Swaps in a nanobody against Pseudomonas immunity protein 10

Target, immunity protein 10: MDNKFTAICFNSSREEDALIVGFADSHDEPSEFIILQRSDEIDDQDEDLGQDTYYVEVGSPGVAGYGGLKKVEIFVDKVVFSFVEAYGWVQSLNSVQVNISSSVVESEEIFLALNDVFMGEVTLLRY

Starting nanobody, numbered sequentially along the chain: QVQLVESGGGLVRPGGSLRLSCAASGSTVSLSLMGWYRQAPGKQRELVARITISGQPSYADSVKGRFTISRDNAKNAVYLQMNSLKPEDTAVYYCNAVTFGPDPRFYWGQGTQVTVSS

Here is the predicted structure of the unmutated complex.
Amino acid sequence: MDNKFTAICFNSSREEDALIVGFADSHDEPSEFIILQRSDEIDDQDEDLGQDTYYVEVGSPGVAGYGGLKKVEIFVDKVVFSFVEAYGWVQSLNSVQVNISSSVVESEEIFLALNDVFMGEVTLLRY
Amino acid sequence: QVQLVESGGGLVRPGGSLRLSCAASGSTVSLSLMGWYRQAPGKQRELVARITISGQPSYADSVKGRFTISRDNAKNAVYLQMNSLKPEDTAVYYCNAVTFGPDPRFYWGQGTQVTVSS
């Protein structure tokens, strides 16, 4: 399954020891979104559970989990999230394309935010 | 500043039901997304259900058909009706809310324990 939506929101914030990055199709009434998180504080339990990595939530089809991205490609007017085939929580989702205007956020800002979330664990390409 | 307060957790036998509630306090800020996560001992935190401000729900496969999420926008509250509970539903359940807009925030409750055992 390949999902696609137009985002009018890009959010990047650090709250209570977590970095959070989000794309959404509406400020007040989002129906499509993708949210990525990474915790700053990792303990032995987190590492043992595979929670020492990034977390992804995709609004359509409504799935979430740790890891699972193969690569992320950042263009001037879109971001394409490609998933590892048949990865646990990912199920049948192959990709999410987020169309987003440079008037909402510059591609460099997206790159810096995602780089901080992924910490080198995901192939992150900027065109 | 928004605080999320969960309630409704407890001990229940397999096949039983519980209703979780979560209300925002400390602000009248409109919450774009609300939802429930859970974390069982020795397991990863997982999304259980999410609901948009328009009332469109989504569910983890493991709870579809058994759990129902709903929200009351006037109260900035979200609810989780949990039916046909199983031992594997035992976890701490966390309320979550998201705002986008010009001051984006993630809010987490402190959690409420749900225990399903015979």
């Amino acid at each position: 399954m390949d999902n696609k939506f137009t985002a009018i929101c890009f959010n990047s914030s650090r709250e209570e020891d977590a970095l959070i990055v989000g794309f959404a199709d509406s400020h007040d009434e989002p129906s499509e979104f993708i949210i990525l998180q990474r915790s700053d504080e990792i303990d032995d339990q987190d590492e043992d559970l595979g929670q020492d990595t990034y977390y992804v939530e995709v609004g359509s089809p409504g799935v979430a989990g740790y890891g699972g991205l193969k690569k992320v490609e950042i263009f001037v007017d879109k971001v394409v999230f490609s998933f590892v085939e048949a990865y646990g929580w990912v199920q049948s989702l192959n990709s999410v394309q987020v169309n987003i205007s440079s008037s909402v956020v510059e591609s460099e800002e997206i790159f810096l935010a995602l780089n901080d979330v992924f910490m080198g664990e995901v192939t992150l390409l900027r065109y | 500043q928004v605080q999320l307060v969960e309630s409704g957790g407890g001990l229940v036998r397999p096949g039983g039901s519980l209703r979780l509630s979560c209300a925002a306090s400390g602000s009248t800020v409109s919450l774009s997304l609300m939802g429930w996560y859970r974390q069982a001992p020795g397991k990863q935190r997982e999304l259980v259900a999410r609901i948009t401000i328009s009332g469109q729900p989504s569910y983890a496969d493991s709870v579809k058909g058994r759990f129902t999420i709903s929200r009351d926008n006037a109260k900035n509250a979200v609810y989780l009706q949990m039916n046909s509970l199983k031992p594997e539903d035992t976890a701490v359940y966390y309320c979550n809310a998201v705002t986008f807009g010009p001051d984006p925030r993630f809010y987490w409750g402190q959690g409420t324990q749900v225990t399903v055992s015979s």

All structures and binding outcomes here are computed, and none is measured.

1. What follows from S32→F and I53→K? In CDR1, S32 hydrogen-bonds to the target's H27 backbone and touches its P30; in CDR2, I53 rests against target E29. Prediction: the pair is strongly deleterious, and the starting design remains the incumbent. No reliable complex emerges. Phenylalanine may crowd the target loop, but either swap could be responsible.

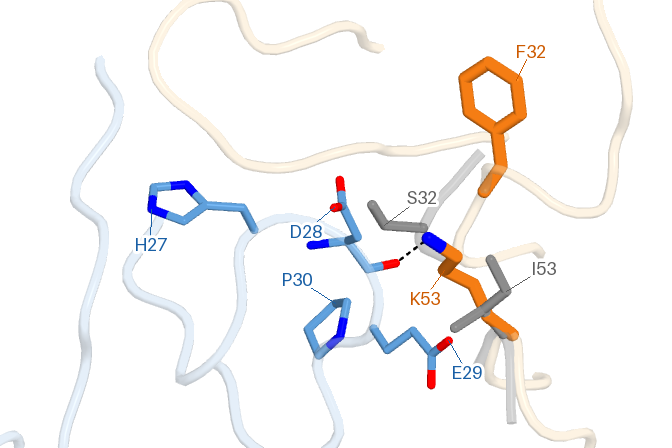
S32→F and I53→K near target H27, D28, E29 and P30, with old side chains gray, new ones orange and target residues blue. Only one of the repeated predictions is pictured each time, with dashes for its possible hydrogen bonds; the text follows the consensus of the predictions, so the two can differ.

2. How do T52→L, P104→L and F106→Y fare? T52 in CDR2 grazes target P30, while in CDR3, P104 meets target N11 and F106 lies against target I20, I35 and Q37. Prediction: the trio comes out ahead and becomes the incumbent. L52 contacts target S31. L104 adds target I20 and V21 and a backbone hydrogen bond to target S13. Y106 keeps the ring's contacts and hydrogen-bonds to target Q37 and E57, though binder S32 loses its bond to target H27. Fuller coverage of the target's strands plausibly helps, but no single swap can take the credit.

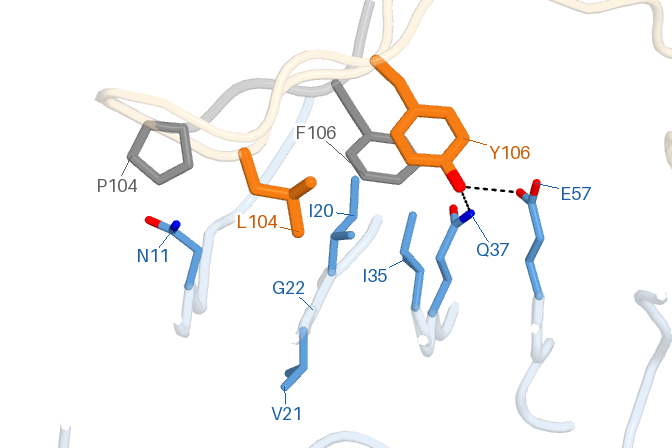
P104→L and F106→Y beside target N11, I20, V21, I35, Q37 and E57.

3. What about S30→I with Y106→F? S30 in CDR1 has no lasting target contact, and Y106 hydrogen-bonds to target Q37 and E57. Prediction: the calculation heavily disfavors the pair, so neither is kept. The binder's placement becomes uncertain. Phenylalanine lacks the hydroxyl for those bonds, a possible cause that this round cannot isolate.

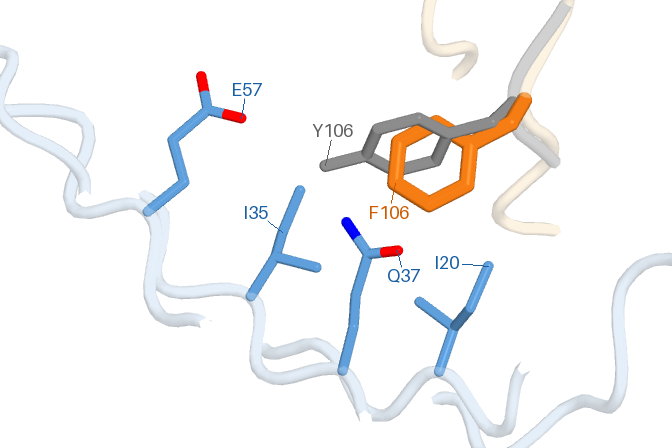
Y106→F overlaid on the incumbent's pose, with target I20, I35, Q37 and E57.

4. And if Y106→F is paired with I53→V? This removes the same hydroxyl and shortens the side chain touching target E29. Prediction: the variant falls far behind and is dropped. Again there is no dependable pose. Suspicion falls on the shared swap, although the starting design does dock with F106.

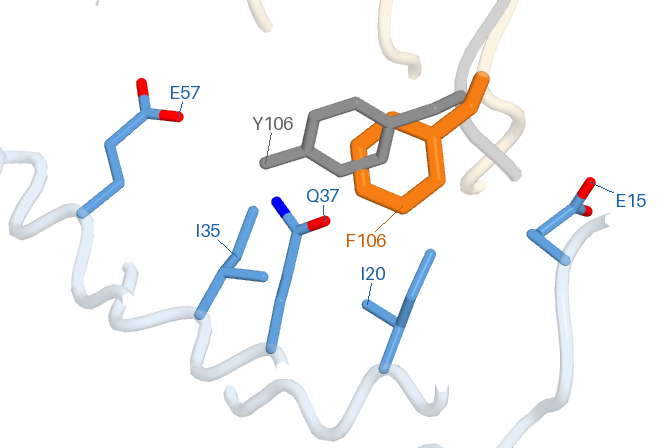
Y106→F superposed on the incumbent's pose, near target E15, I35, Q37 and E57.

5. What does D103→A do? This CDR3 aspartate only brushes target N11. Prediction: the swap is neutral, and the incumbent stays. Alanine's contact is equally faint, suggesting that this side chain contributes little. Hydrogen bonds appear between the binder's framework and target L49 and Q51, without a net gain.

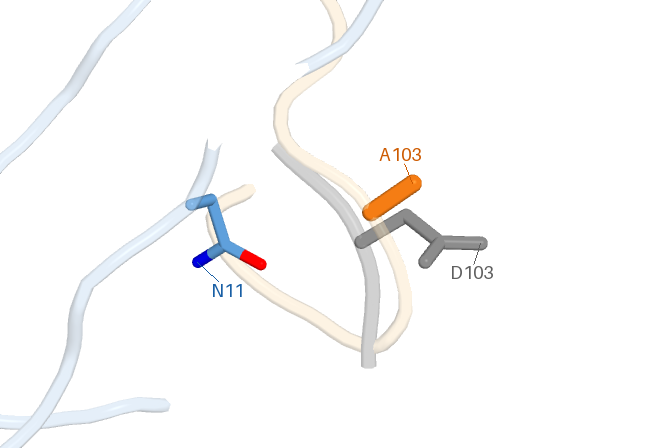
D103→A beside target N11.

6. How does I53→F compare? The isoleucine lies against target E29. Prediction: the calculation finds little difference, and the swap is not adopted. The ring touches the same glutamate, so the position appears to accept a larger nonpolar group without profiting from it.

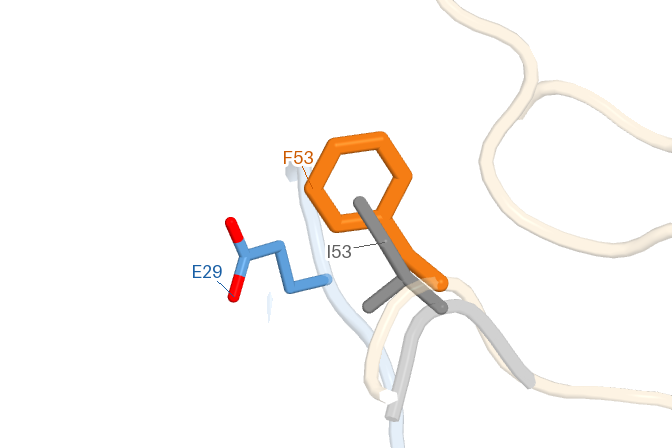
I53→F beside target E29.

7. What comes of V98→L and F100→W in CDR3? V98 skims target I35. F100 sits against target A24, P30, F33 and I35, and its backbone hydrogen-bonds to target N11. Prediction: the pair is neutral and is not carried forward. L98 now presses against target I35, and W100 reaches target C9, G22 and F23 but loses target F33. There seems to be room here, yet the added contact brings no advantage.

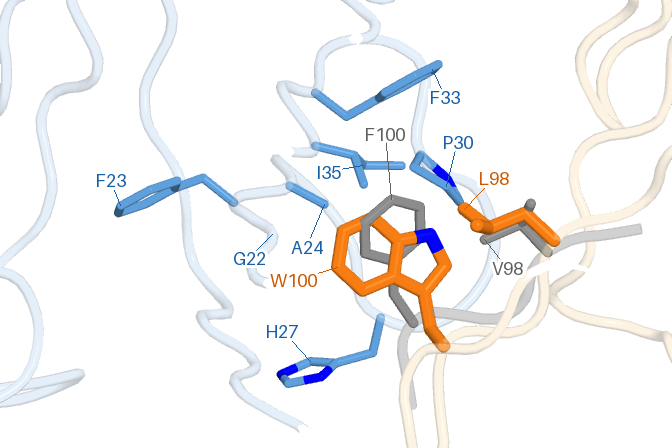
V98→L and F100→W among target G22, F23, A24, P30, F33 and I35.

8. What happens with L33→Y and R105→Y? L33 in CDR1 contacts target F33, and R105 in CDR3 forms a salt bridge with target E15. Prediction: binding weakens sharply, leaving the incumbent in place. Y33 hydrogen-bonds to target E57, but binder R50 loses its salt bridge to that residue. Y105 still touches target E15 but has no charge to offer. The new hydrogen bond probably cannot repay two lost ion pairs.

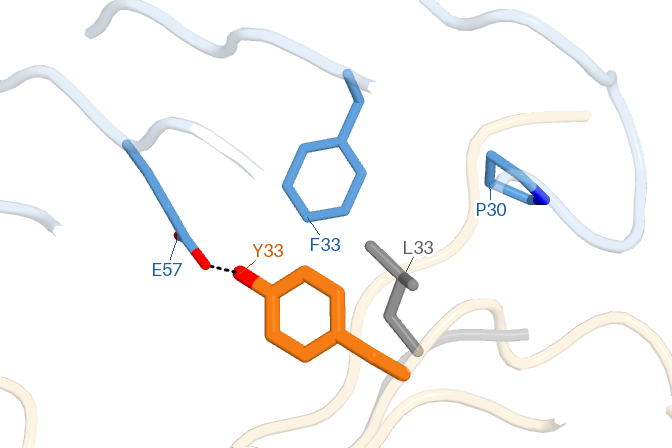
L33→Y near target P30, F33 and E57.

9. What is the effect of F100→S? The ring occupies the nonpolar patch of target A24, P30, F33 and I35. Prediction: this lone swap is severely deleterious and is discarded. The model cannot place the binder with confidence. Since tryptophan is tolerated in round 7, the patch likely needs a large hydrophobic group, which serine cannot supply.

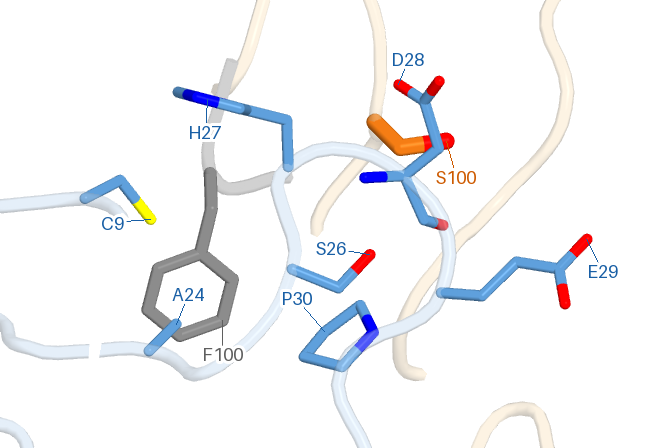
F100→S overlaid on the incumbent's pose, with target C9, A24, H27 and P30.

10. Where do L33→N and Y59→F lead? L33 leans on target F33, while Y59 in CDR2 scarcely reaches target G62. Prediction: the pair comes out well behind and is set aside. N33 only grazes target P30 and F33, F59 has no persistent contact, and binder S32 loses touch with target P30. The lost leucine packing is the likelier cause, though the swaps are not separated.

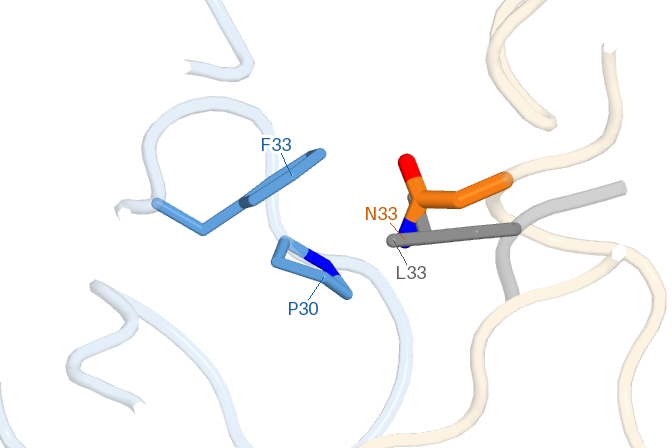
L33→N beside target P30 and F33.

11. How about G101→D and L104→D? G101 in CDR3 lightly touches target H27, and L104 covers target N11, I20 and V21. Prediction: the pair is strongly disfavored, and the incumbent holds. No trustworthy pose results. Charge probably suits the nonpolar site at 104 poorly, and acidic target residues such as E15 may repel the aspartates.

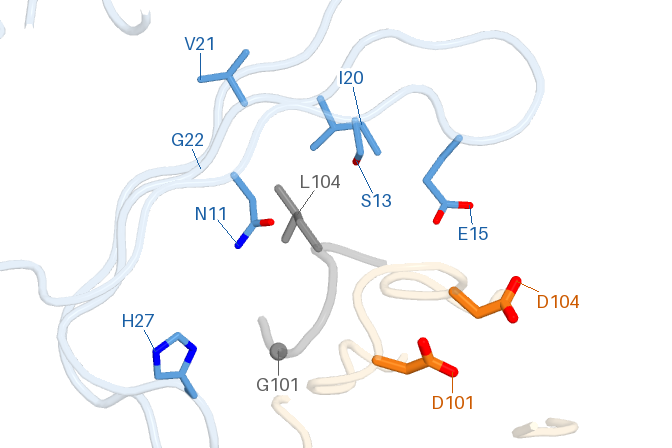
G101→D and L104→D superposed on the incumbent's pose, near target N11, E15, I20, V21 and H27.

12. What does L33→T do alone? The leucine's partner is target F33. Prediction: the swap greatly weakens binding and is rejected. Threonine makes only glancing contact with target P30 and F33. Together with the asparagine and tyrosine variants, this suggests a need for a medium-sized, nonpolar side chain.

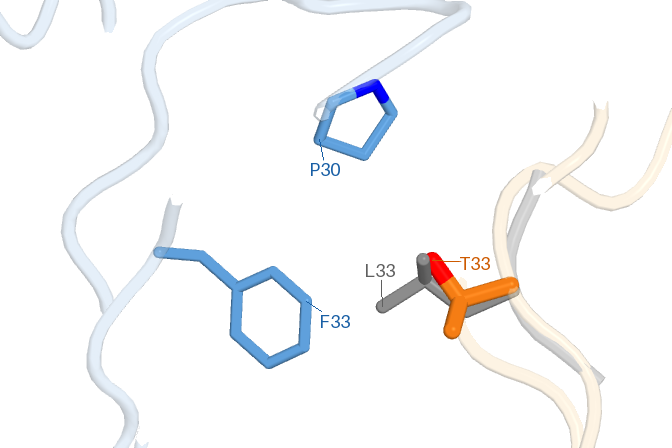
L33→T beside target P30 and F33.

13. What follows when Q56→R joins I53→F? In CDR2, Q56 makes no consistent target contact and I53 touches target E29. Prediction: the pair is beneficial and becomes the incumbent. F53 stays against target E29, while R56 hydrogen-bonds to the target's S31 backbone. Because I53→F alone is neutral in round 6, arginine probably supplies the gain, its length and charge suiting this acidic loop.

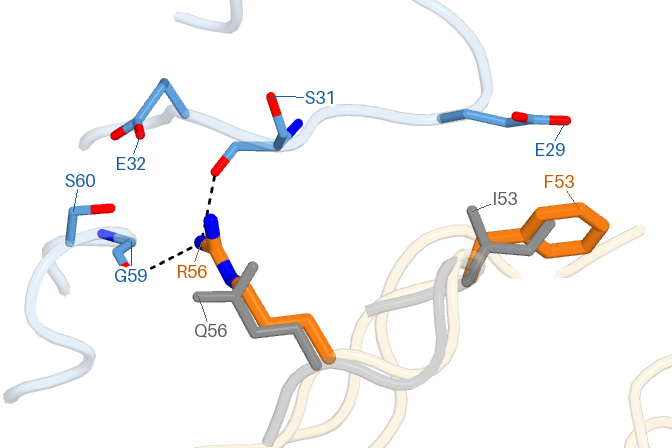
I53→F and Q56→R with target E29, S31, E32, G59 and S60.

14. How do L33→D, R50→K and Y106→T fare? L33 meets target F33, and R50 in CDR2 forms a salt bridge with target E57. Y106 hydrogen-bonds to that glutamate and lies against target I35 and Q37. Prediction: the trio trails by a wide margin and is not kept. The complex is too uncertain to read. Two hydrophobic contacts and both links to target E57 are disturbed at once, so blame cannot be assigned.

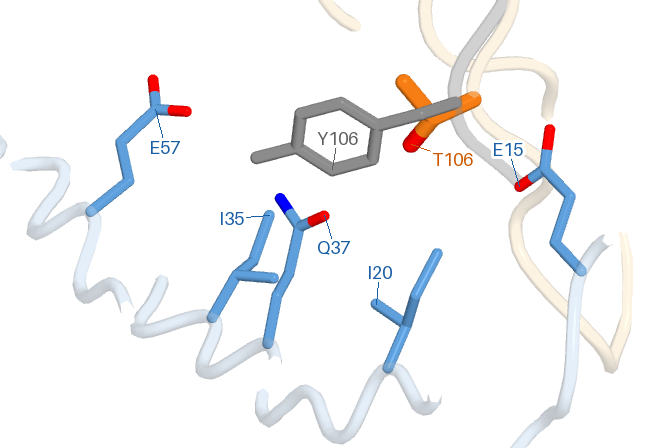
Y106→T overlaid on the incumbent's pose, near target I35, Q37 and E57.

15. What about F53→I, D103→P and Y106→F? F53 touches target E29, D103 brushes target N11, and Y106 bonds to target E57. Prediction: the combination is highly deleterious, so the incumbent stands. No convincing pose forms. Proline may distort CDR3, but the recurrence of Y106→F points again to the missing hydroxyl.

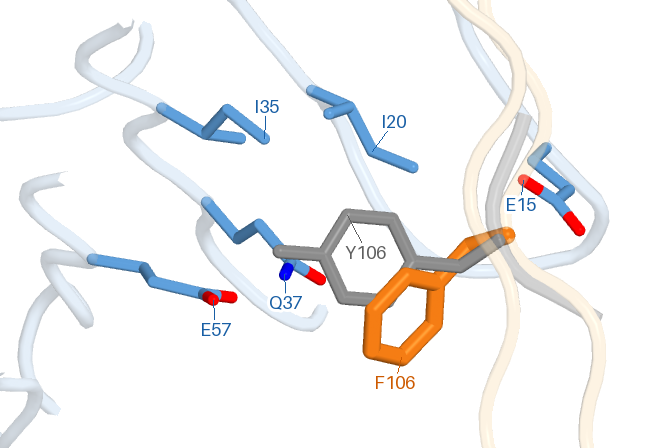
Y106→F superposed on the incumbent's pose, with target I20, I35, Q37 and E57.

16. What does S30→I do by itself? The serine still has no stable target contact. Prediction: the swap is favored by the calculation and joins the incumbent. I30 rests against target D28, probably extending the interface along that loop. This also implicates Y106→F in round 3, although the surrounding design has since changed.

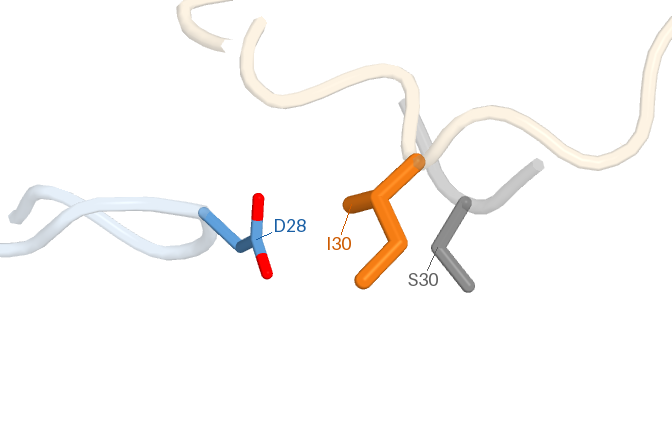
S30→I beside target D28.

The best design carries S30→I, T52→L, I53→F, Q56→R, P104→L and F106→Y. It is predicted to bind far better than the start, with a confidently modelled interface.

Final nanobody: QVQLVESGGGLVRPGGSLRLSCAASGSTVILSLMGWYRQAPGKQRELVARILFSGRPSYADSVKGRFTISRDNAKNAVYLQMNSLKPEDTAVYYCNAVTFGPDLRYYWGQGTQVTVSS

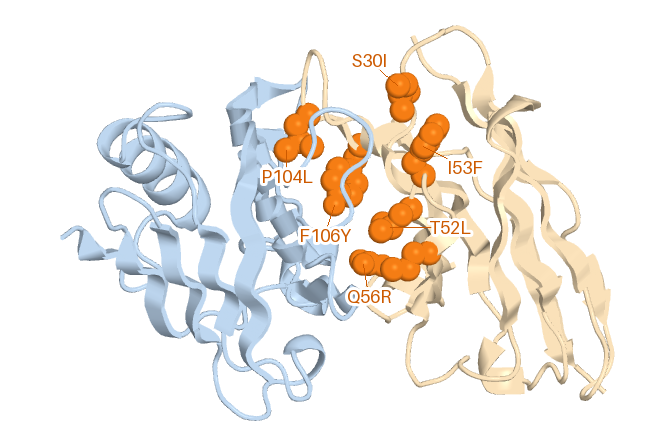
The final complex, with the target pale blue, the binder pale orange and side chains that differ from the start as orange spheres.

The predictions favor a hydrophobic core: a large aromatic at binder position 100 over target A24, P30, F33 and I35, leucine at 33 against target F33, and leucine at 104 over target I20 and V21. Tyrosine is preferred at 106, apparently for its hydrogen bond to target E57, though it is never changed alone.

Around that core, the favored design pairs binder R50, R56 and R105 with target E57, E32 and E15, respectively. Nonpolar side chains at binder positions 30, 52 and 53 line the target loop from D28 to S31, where binder S32 bonds to the backbone. Framework residues Y37, Q44, R45 and L47 also make contact but go untested. The calculations argue against small or polar residues at 33 and 100 and, less directly, against adding acids to CDR3, removing the hydroxyl at 106 or giving up salt bridges.